Reading a Minibinder Interface on Ribosomal Protein uL29

The target is the large ribosomal subunit protein uL29 from Sulfolobaceae, possibly one domain of it. The binder is a 94-residue minibinder. The structures and the binding outcomes here are all model predictions, so experiments might show something different.

Target sequence: MTLKAKEIEKMEIEEIDKKINELQMELLKLRLQSKIGTLKNTASIRNTKKDIARLLTIKIRKEREKPSSANSNKT

Starting binder sequence: DEEDEEYSEEEAKFAEEVIDDLVEVYKKYRKKPPKDFRRALRKLLERFKDEAGSRRLLRIVRRTFRAFFSILPEDGIFEGEIGAMRALLDEVMD

Folding the sequences together gives this model.
């Protein structure tokens, strides 16, 4: 139902960014549907938010593992 | 600035305002003649176009209106109207 971390780990950073953008558009649509009263599955908002958060977390970790950013500003 | 980066708190707040005002137009005009609904949308869109002080905020307006049109029912007062609403968006924003 939601994205699995193992699936995200296989994605390139560019693919993760594209997926985040797609999910942000989907989240926008779901929020609009909720506010106008046509959304049937309200859990879909929470699930979409979780997917975005998971994508962001893994993206940040992958960026830290890149050589250009691995040795600076770790705190 | 043209990159699809995360929204700042200010941009997120602006996006919420666009959402809320669109929802209010829907609630007020959903049972009124289609031309009244379109007139209200145009007025709102022109207000946000004037209030948006950056290309990023204008993009938020356009993206939010486009998403709104994609989730409207295709029956009732909206039957045959979605195309006109998209044209309205392009007309005002271009």
């Amino acid at each position: 139902m939601t994205l699995k971390a193992k699936e995200i780990e296989k994605m390139e950073i560019e693919e993760i960014d594209k997926k985040i953008n797609e999910l942000q558009m989907e989240l926008l649509k779901l929020r609009l549907q909720s506010k106008i009263g046509t959304l049937k599955n309200t859990a879909s908002i929470r699930n979409t938010k979780k997917d975005i958060a998971r994508l962001l977390t893994i993206k940040i970790r992958k960026e830290r593992e890149k050589p250009s950013s691995a040795n600076s500003n770790k705190t | 600035d043209e990159e699809d980066e995360e929204y700042s708190e200010e941009e997120a707040k602006f996006a919420e305002e666009v959402i809320d005002d669109l929802v209010e137009v829907y609630k007020k005009y959903r049972k009124k003649p289609p031309k009244d609904f379109r007139r209200a949308l145009r007025k709102l869109l022109e207000r946000f176009k004037d209030e948006a002080g950056s290309r990023r905020l204008l993009r938020i307006v356009r993206r939010t209106f486009r998403a709104f049109f994609s989730i409207l029912p295709e029956d009732g007062i909206f039957e045959g109207e979605i195309g006109a609403m998209r044209a309205l968006l392009d007309e005002v924003m271009d």

In the starting design, two binder helices lie against helical parts of the target. On helix 1, the binder's E16 and D20 form salt bridges with the target's R31 and K35, while I19, V23 and Y26 cover L28, L32, K35 and I36. On helix 3, the binder's R63 hydrogen-bonds to the backbone of the target's N21 and packs on M25. Next to it, A67 sits on L28, F68 on L32, and I71 on K29, L32, Q33 and I36. So the interface has a nonpolar center with charged pairs beside it. Each variant below is built on the current lead, which at first is this starting design.

1. What happens when two aromatic residues change together, Y26N on helix 1 and F68W on helix 3? The variant underperforms the starting design in silico, which stays the current lead. Y26 had packed on the target's I36, whereas N26 packs on L28 in a shifted pose. W68 still rests on L32, as F68 did. Asparagine is smaller and more polar than tyrosine, which may leave I36 less well covered, but the two mutations are not separated.

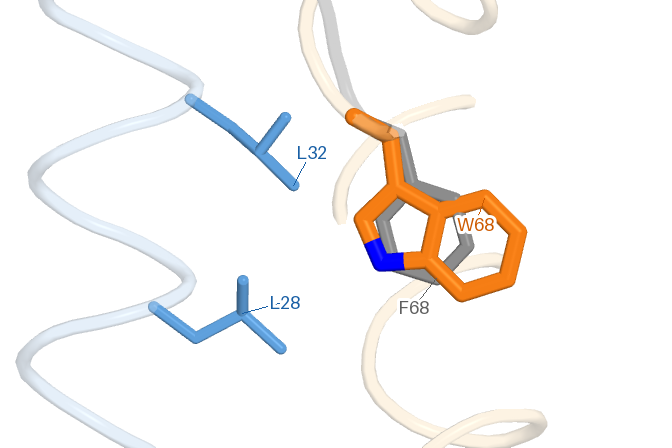
F68W near the target's L28 and L32, with the old side chain in gray, the new one in orange, the target's residues in blue, and the old binder laid onto the new pose. Here and below, any dashes link polar atoms that lie close in one sampled model; only those that persist from model to model count as bonds in the text.

2. Can helix 3 take a much larger residue at one position and a polar one at another, as in A67W/I71Q? This variant is predicted to bind far more weakly, and the lead is unchanged. A67 had sat on the target's L28, and I71 on K29, L32, Q33 and I36. With both mutations the model cannot place the binder with confidence, so there are no new contacts to interpret. Tryptophan's bulk and glutamine's polarity are both plausible causes.

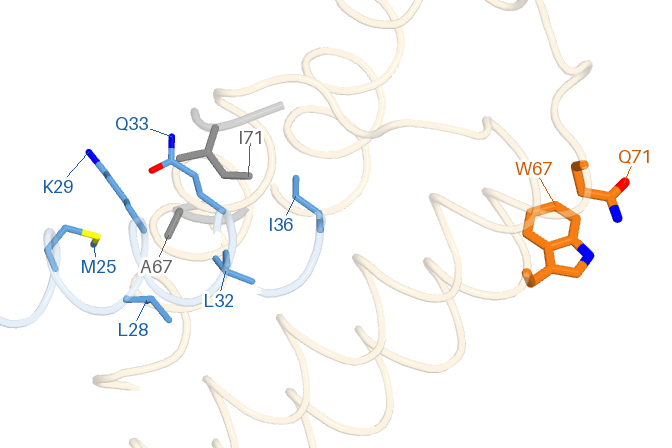
A67W and I71Q near the target's M25, L28, K29, L32, Q33 and I36, with the variant laid onto the earlier design's pose.

3. Does it matter which nonpolar residue sits at position 19, if I19M is paired with E79D in a distant loop? Computed binding stays about level, so the current lead is kept. I19 packed on the target's L28, L32 and K35; M19 packs on L32, Q33 and I36 in a different pose. Residue 79 has no steady contact before or after. Methionine is also nonpolar and of similar size, which probably helps it find an equivalent footing.

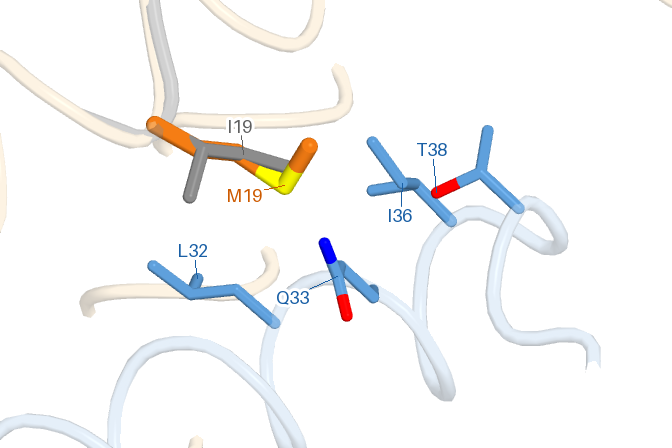
I19M near the target's L32, Q33, I36 and T38, with the old binder laid onto the new pose.

4. What if four contact residues change at once, E16Q/I19L/Y26W on helix 1 and I71F on helix 3? The predicted effect is strongly negative, and the lead stands. E16 had a salt bridge with the target's R31, I19 and I71 covered its nonpolar center, and Y26 packed on I36. The variant has no trustworthy pose. Neutral glutamine cannot form that salt bridge, which may contribute, but three other contacts changed too and the blame cannot be divided.

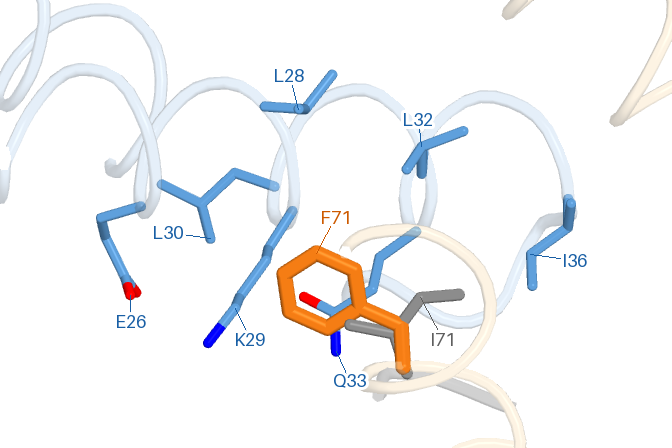
I71F near the target's E26, L28, K29, L30, L32, Q33 and I36, with the variant laid onto the earlier design's pose.

5. Turn to the acidic loop at the binder's start: what do D1N and D4S do there? This variant outperforms the starting design in silico and becomes the current lead. D1 had no steady contact and D4 only brushed the target's N21. Now N1 and S4 both lie lightly against D17. Since D17 is itself negative, removing two negative charges nearby probably eases repulsion, though the pair was tested only together.

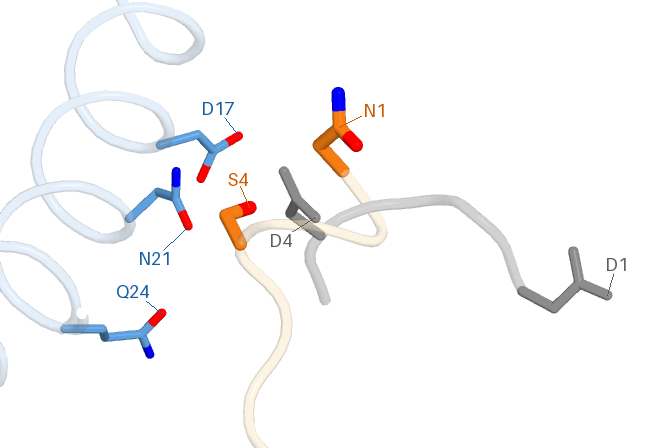
D1N and D4S near the target's D17, N21 and Q24.

6. Now E3Y in the loop joins R63W/A67M/F68V on helix 3. Does the new lead tolerate that much reshaping? It does not: computed binding goes down sharply, and the lead is retained. E3 had lightly touched the target's N21 and Q24, R63 packed on M25, A67 on L28 and F68 on L32. The model no longer finds a pose it trusts. Changing the size of three neighboring helix 3 side chains may spoil their fit, but no single mutation can be singled out.

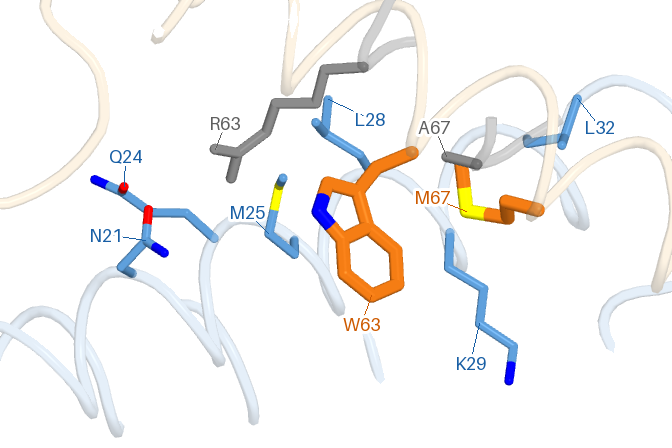
R63W and A67M near the target's N21, Q24, M25, L28, K29 and L32.

7. Would smaller adjustments fare differently, with E3D in the loop and R63Q/S70L/I71V on helix 3? The variant is predicted to bind much more weakly, so the lead does not change. D3 loses its light contact, and Q63 only grazes the target's M25 and L28. L70 gains packing on K29, but V71 keeps only K29 and Q33, giving up L32 and I36. Valine is smaller than isoleucine, which may explain that lost coverage, though not necessarily the whole drop.

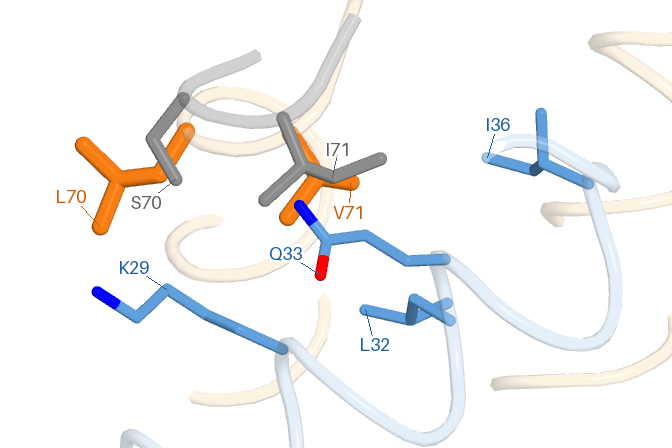
S70L and I71V near the target's K29, L32, Q33 and I36.

8. What follows from E3V/S4I in the loop, E16D on helix 1 and I71N on helix 3? In silico, this combination underperforms the current lead, which remains in place. The binder settles in a different pose. V3 and I4 lack steady contacts, and D16 hydrogen-bonds to the target's Q33 and T38 instead of bridging to R31. N71 merely skims L28, R31 and L32, where I71 had packed firmly. A polar asparagine is likely a poor partner for the leucines, but the changed pose blurs any assignment.

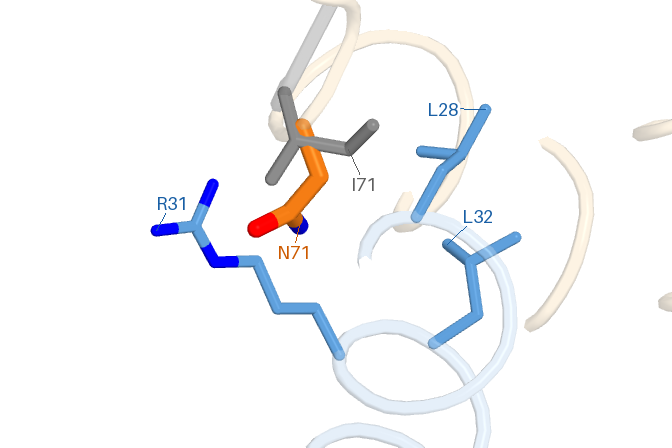
I71N near the target's L28, R31 and L32, with the old binder laid onto the new pose.

9. How does the interface respond to E3P/Y26H/R63M/I71V? Computed binding goes down, and the lead is kept. P3 loses its light contact with the target, while M63 holds M25 and adds L28. H26 only grazes I36, V71 no longer reaches L32 or I36, and the unchanged V23 also comes away from I36. I19 trades L28 for R31. Thinner nonpolar cover over I36 is a reasonable suspect.

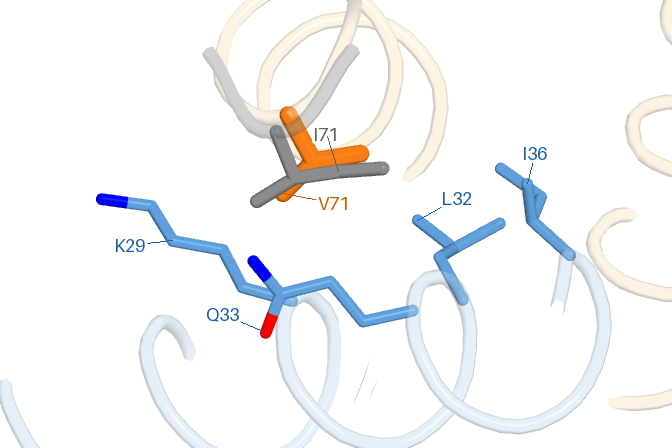
I71V near the target's K29, L32, Q33 and I36.

10. Can two loop mutations at the edge of the interface, Y7P and P73R, matter much? Their predicted effect is strongly negative, so the current lead stays. Y7 had no steady contact with the target, and P73 only touched T38 lightly. The variant has no confident placement. The lost contacts are too slight to explain a fall of this size, and the cause stays open.

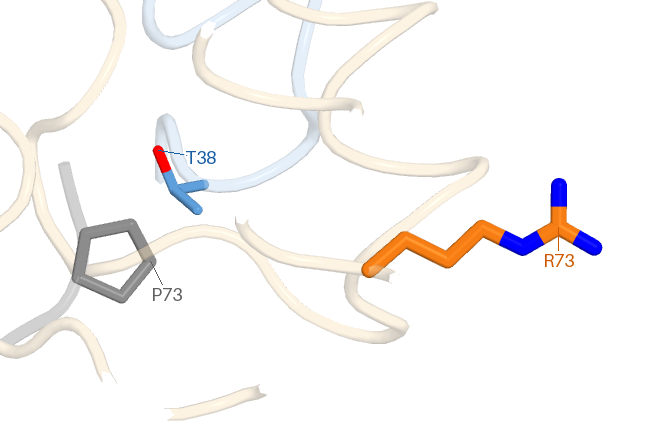
P73R near the target's T38, with the variant laid onto the earlier design's pose.

11. Suppose the loop's first residue goes back to an acid, N1D, while helix 3 takes A67V. Is that an even trade? The variant is predicted to bind more weakly, and the lead holds. D1 loses its light touch on the target's D17. V67 packs on K29 and L32 as well as L28, so it gains contacts without an overall benefit. Renewed repulsion between D1 and D17 would fit the result, but the larger side chain at 67 could also be responsible.

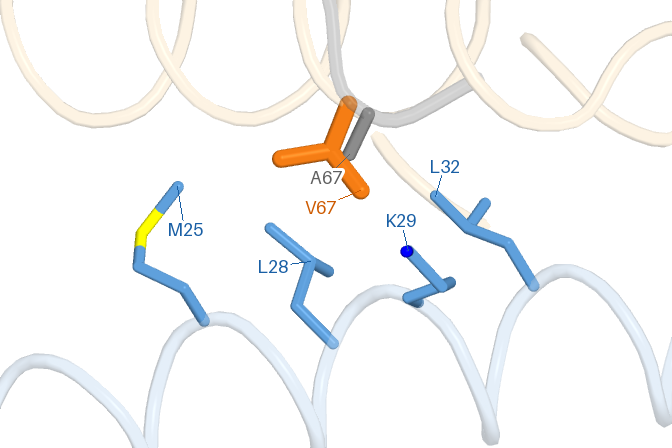
A67V near the target's M25, L28, K29 and L32.

12. What if charged or small residues give way to nonpolar ones at four places, E2L/E6P in the loop, A15V on helix 1 and R66L on helix 3? This variant outperforms the current lead in silico and replaces it. P6 now packs on the target's L56. V15 lightly meets L28 and R31, L66 lightly meets M25, and L2 has no steady contact. Nearby, S4 hydrogen-bonds to D17 and packs on I20, and I19 gains R31. Some packing is lost: I19 from L28, R63 from M25 and I71 from I36. The added nonpolar contact at L56 may help, but the four mutations share the credit.

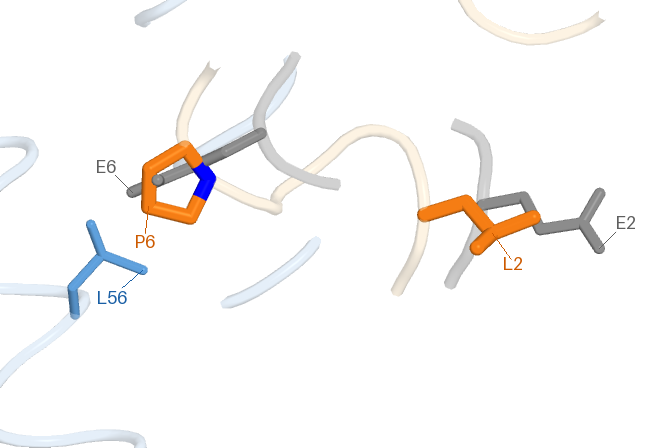
E2L and E6P near the target's L56.

13. How exact must helix 1 be, if E16D shortens the acid and I19L reshapes its nonpolar neighbor? The predicted effect is close to neutral, so the current lead is not replaced. E16 now bridges to both R31 and K35 of the target; D16 keeps only R31. L19 gains L28 and gives up K35. R63 swaps its hydrogen bond to the backbone of N21 for packing on M25 and L28. Both mutations preserve the character of the side chain, negative in one case and nonpolar in the other, which probably accounts for the tolerance.

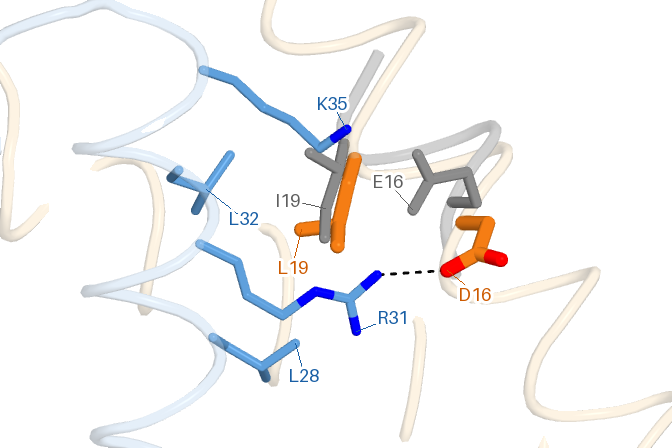
E16D and I19L near the target's L28, R31, L32 and K35.

14. S4 now hydrogen-bonds to the target's D17 and K59, packs on D17 and I20, and has a backbone hydrogen bond to N21. Is S4I, paired with the distant E79D, costly? Computed binding barely moves, and the lead remains. I4 retains only a backbone hydrogen bond, to Q24. Meanwhile N1 forms a backbone hydrogen bond to N21, and L2 packs on D17 and I20. These neighboring contacts may make up for what S4 loses.

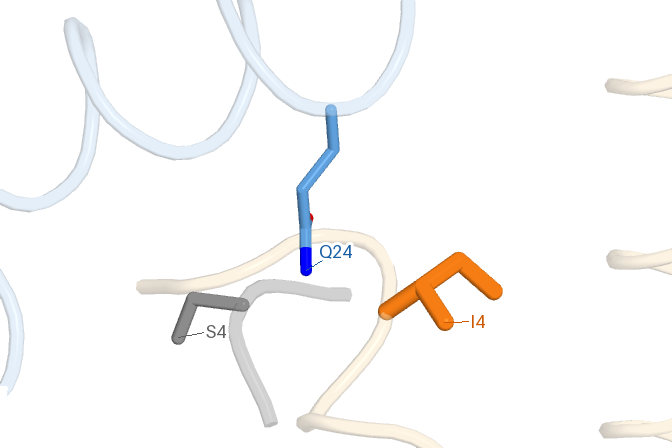
S4I near the target's Q24, with the old binder laid onto the new pose.

15. What becomes of the center when E3R/I19A/Y26F/F68D are combined? The variant underperforms the current lead by a wide margin in silico and is not carried forward. I19 had packed on the target's R31, L32 and K35, Y26 on I36, and F68 on L32, with E3 lightly touching N21 and Q24. No reliable pose emerges. A charged aspartate facing L32 and a much smaller alanine at 19 both look unfavorable, but their shares are unknown.

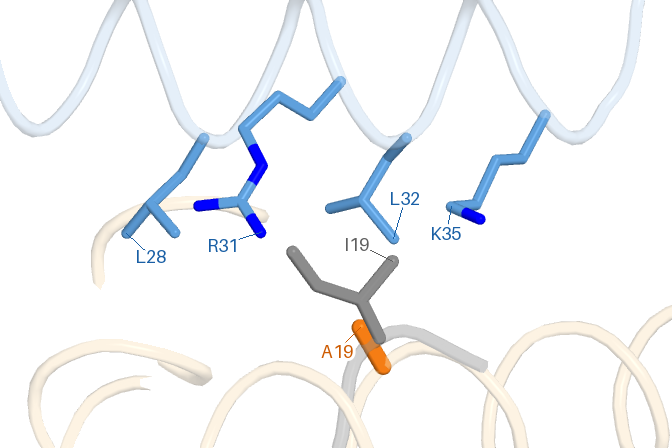
I19A near the target's L28, R31, L32 and K35, with the variant laid onto the earlier design's pose.

16. Can an aromatic residue stand in for the acid on helix 1, in the set E5S/Y7A/E16Y/A67G? Predicted binding is far weaker, and the lead is unchanged. Y16 packs on the target's R31, but the salt bridges to R31 and K35 are gone. G67 makes only light contacts where A67 packed on L28 and K29, and S4 loses D17 and I20. I19, R63 and T64 gain some packing on L28 or M25. Losing the negative charge opposite two positive residues probably hurts, though it is not tested alone.

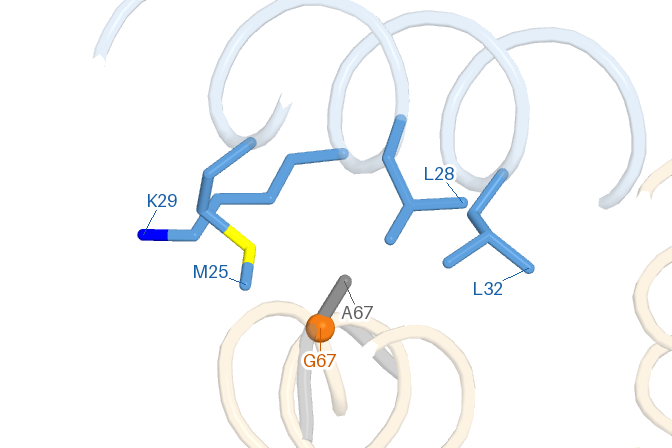
A67G near the target's M25, L28, K29 and L32.

17. And if position 16 becomes nonpolar, in P6A/E16L/I19L/F68H? Computed binding falls steeply, leaving the current lead in place. P6 had packed on the target's L56, E16 bridged to R31 and K35, I19 packed beside them, and F68 covered L32. The model offers no dependable pose. I19L was tolerated alongside E16D, so suspicion shifts toward the other three mutations. Leucine's lack of charge is one likely problem.

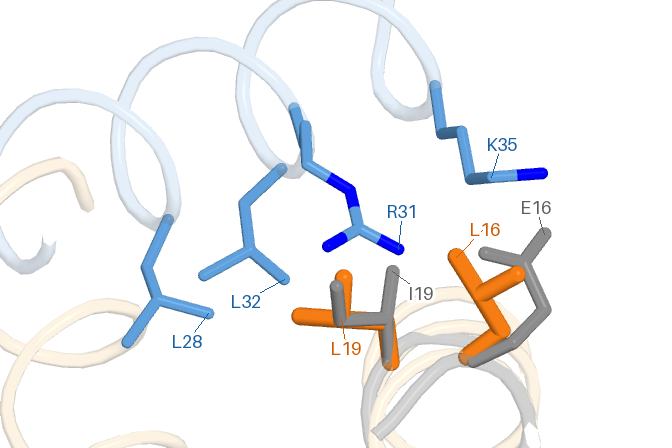
E16L and I19L near the target's L28, R31, L32 and K35, with the variant laid onto the earlier design's pose.

18. Finally, what do two adjustments on helix 1, V15Q and I19V, do together? The variant is predicted to bind far more weakly, and the current lead stays. V15 had only light contact with the target's L28 and R31, while I19 packed on R31, L32 and K35. Again there is no confident pose. Valine's smaller size may cost some packing at 19, but the contacts do not fully explain so large a drop.

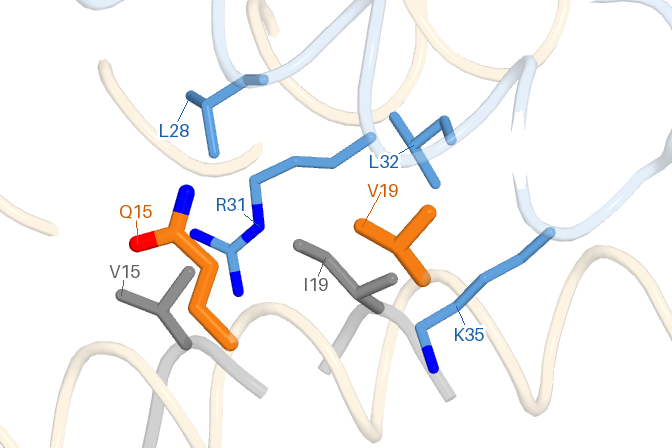
V15Q and I19V near the target's L28, R31, L32 and K35, with the variant laid onto the earlier design's pose.

The best design overall is the one that took the lead with E2L/E6P/A15V/R66L, on top of D1N/D4S. It is predicted to bind far more tightly than the starting design.

Final binder sequence: NLESEPYSEEEAKFVEEVIDDLVEVYKKYRKKPPKDFRRALRKLLERFKDEAGSRRLLRIVRRTFLAFFSILPEDGIFEGEIGAMRALLDEVMD

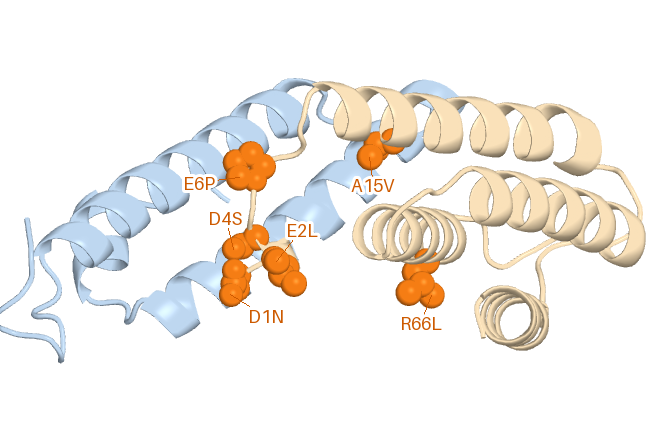
The whole final complex, with the target in pale blue, the binder in pale orange, and the side chains that differ from the starting design as orange spheres.

What does this target seem to want from a binder? The predictions favor a nonpolar center flanked by negative charge. On helix 1, position 16 calls for an acid to meet the target's R31 and K35: aspartate holds up beside I19L, while glutamine, tyrosine and leucine appear only in variants that fall far behind. D20 also bridges to K35, and V23 packs on K35 and I36, but neither was mutated. Position 19 needs a nonpolar side chain of good size. Leucine and methionine each kept pace in a mild pairing, whereas alanine and valine appear only in steep losses.

On helix 3, the predictions favor keeping A67 small but not absent, F68 aromatic against L32, and I71 nonpolar along K29, L32 and Q33. Every replacement tried at these three positions, and at Y26 and R63, belonged to a losing variant. Because each came with other mutations, that is a caution and not proof against any one of them.

In the opening loop, the predictions favor fewer acids near the target's D17, and a nonpolar residue such as P6 that can reach L56. Position 4 looks flexible, since serine and isoleucine perform alike in the later lead. The main things to avoid are a lost charge at 16, polar or badly sized residues in the center, and the assumption that a residue with little contact is free to change: Y7P/P73R and V15Q/I19V both warn against that.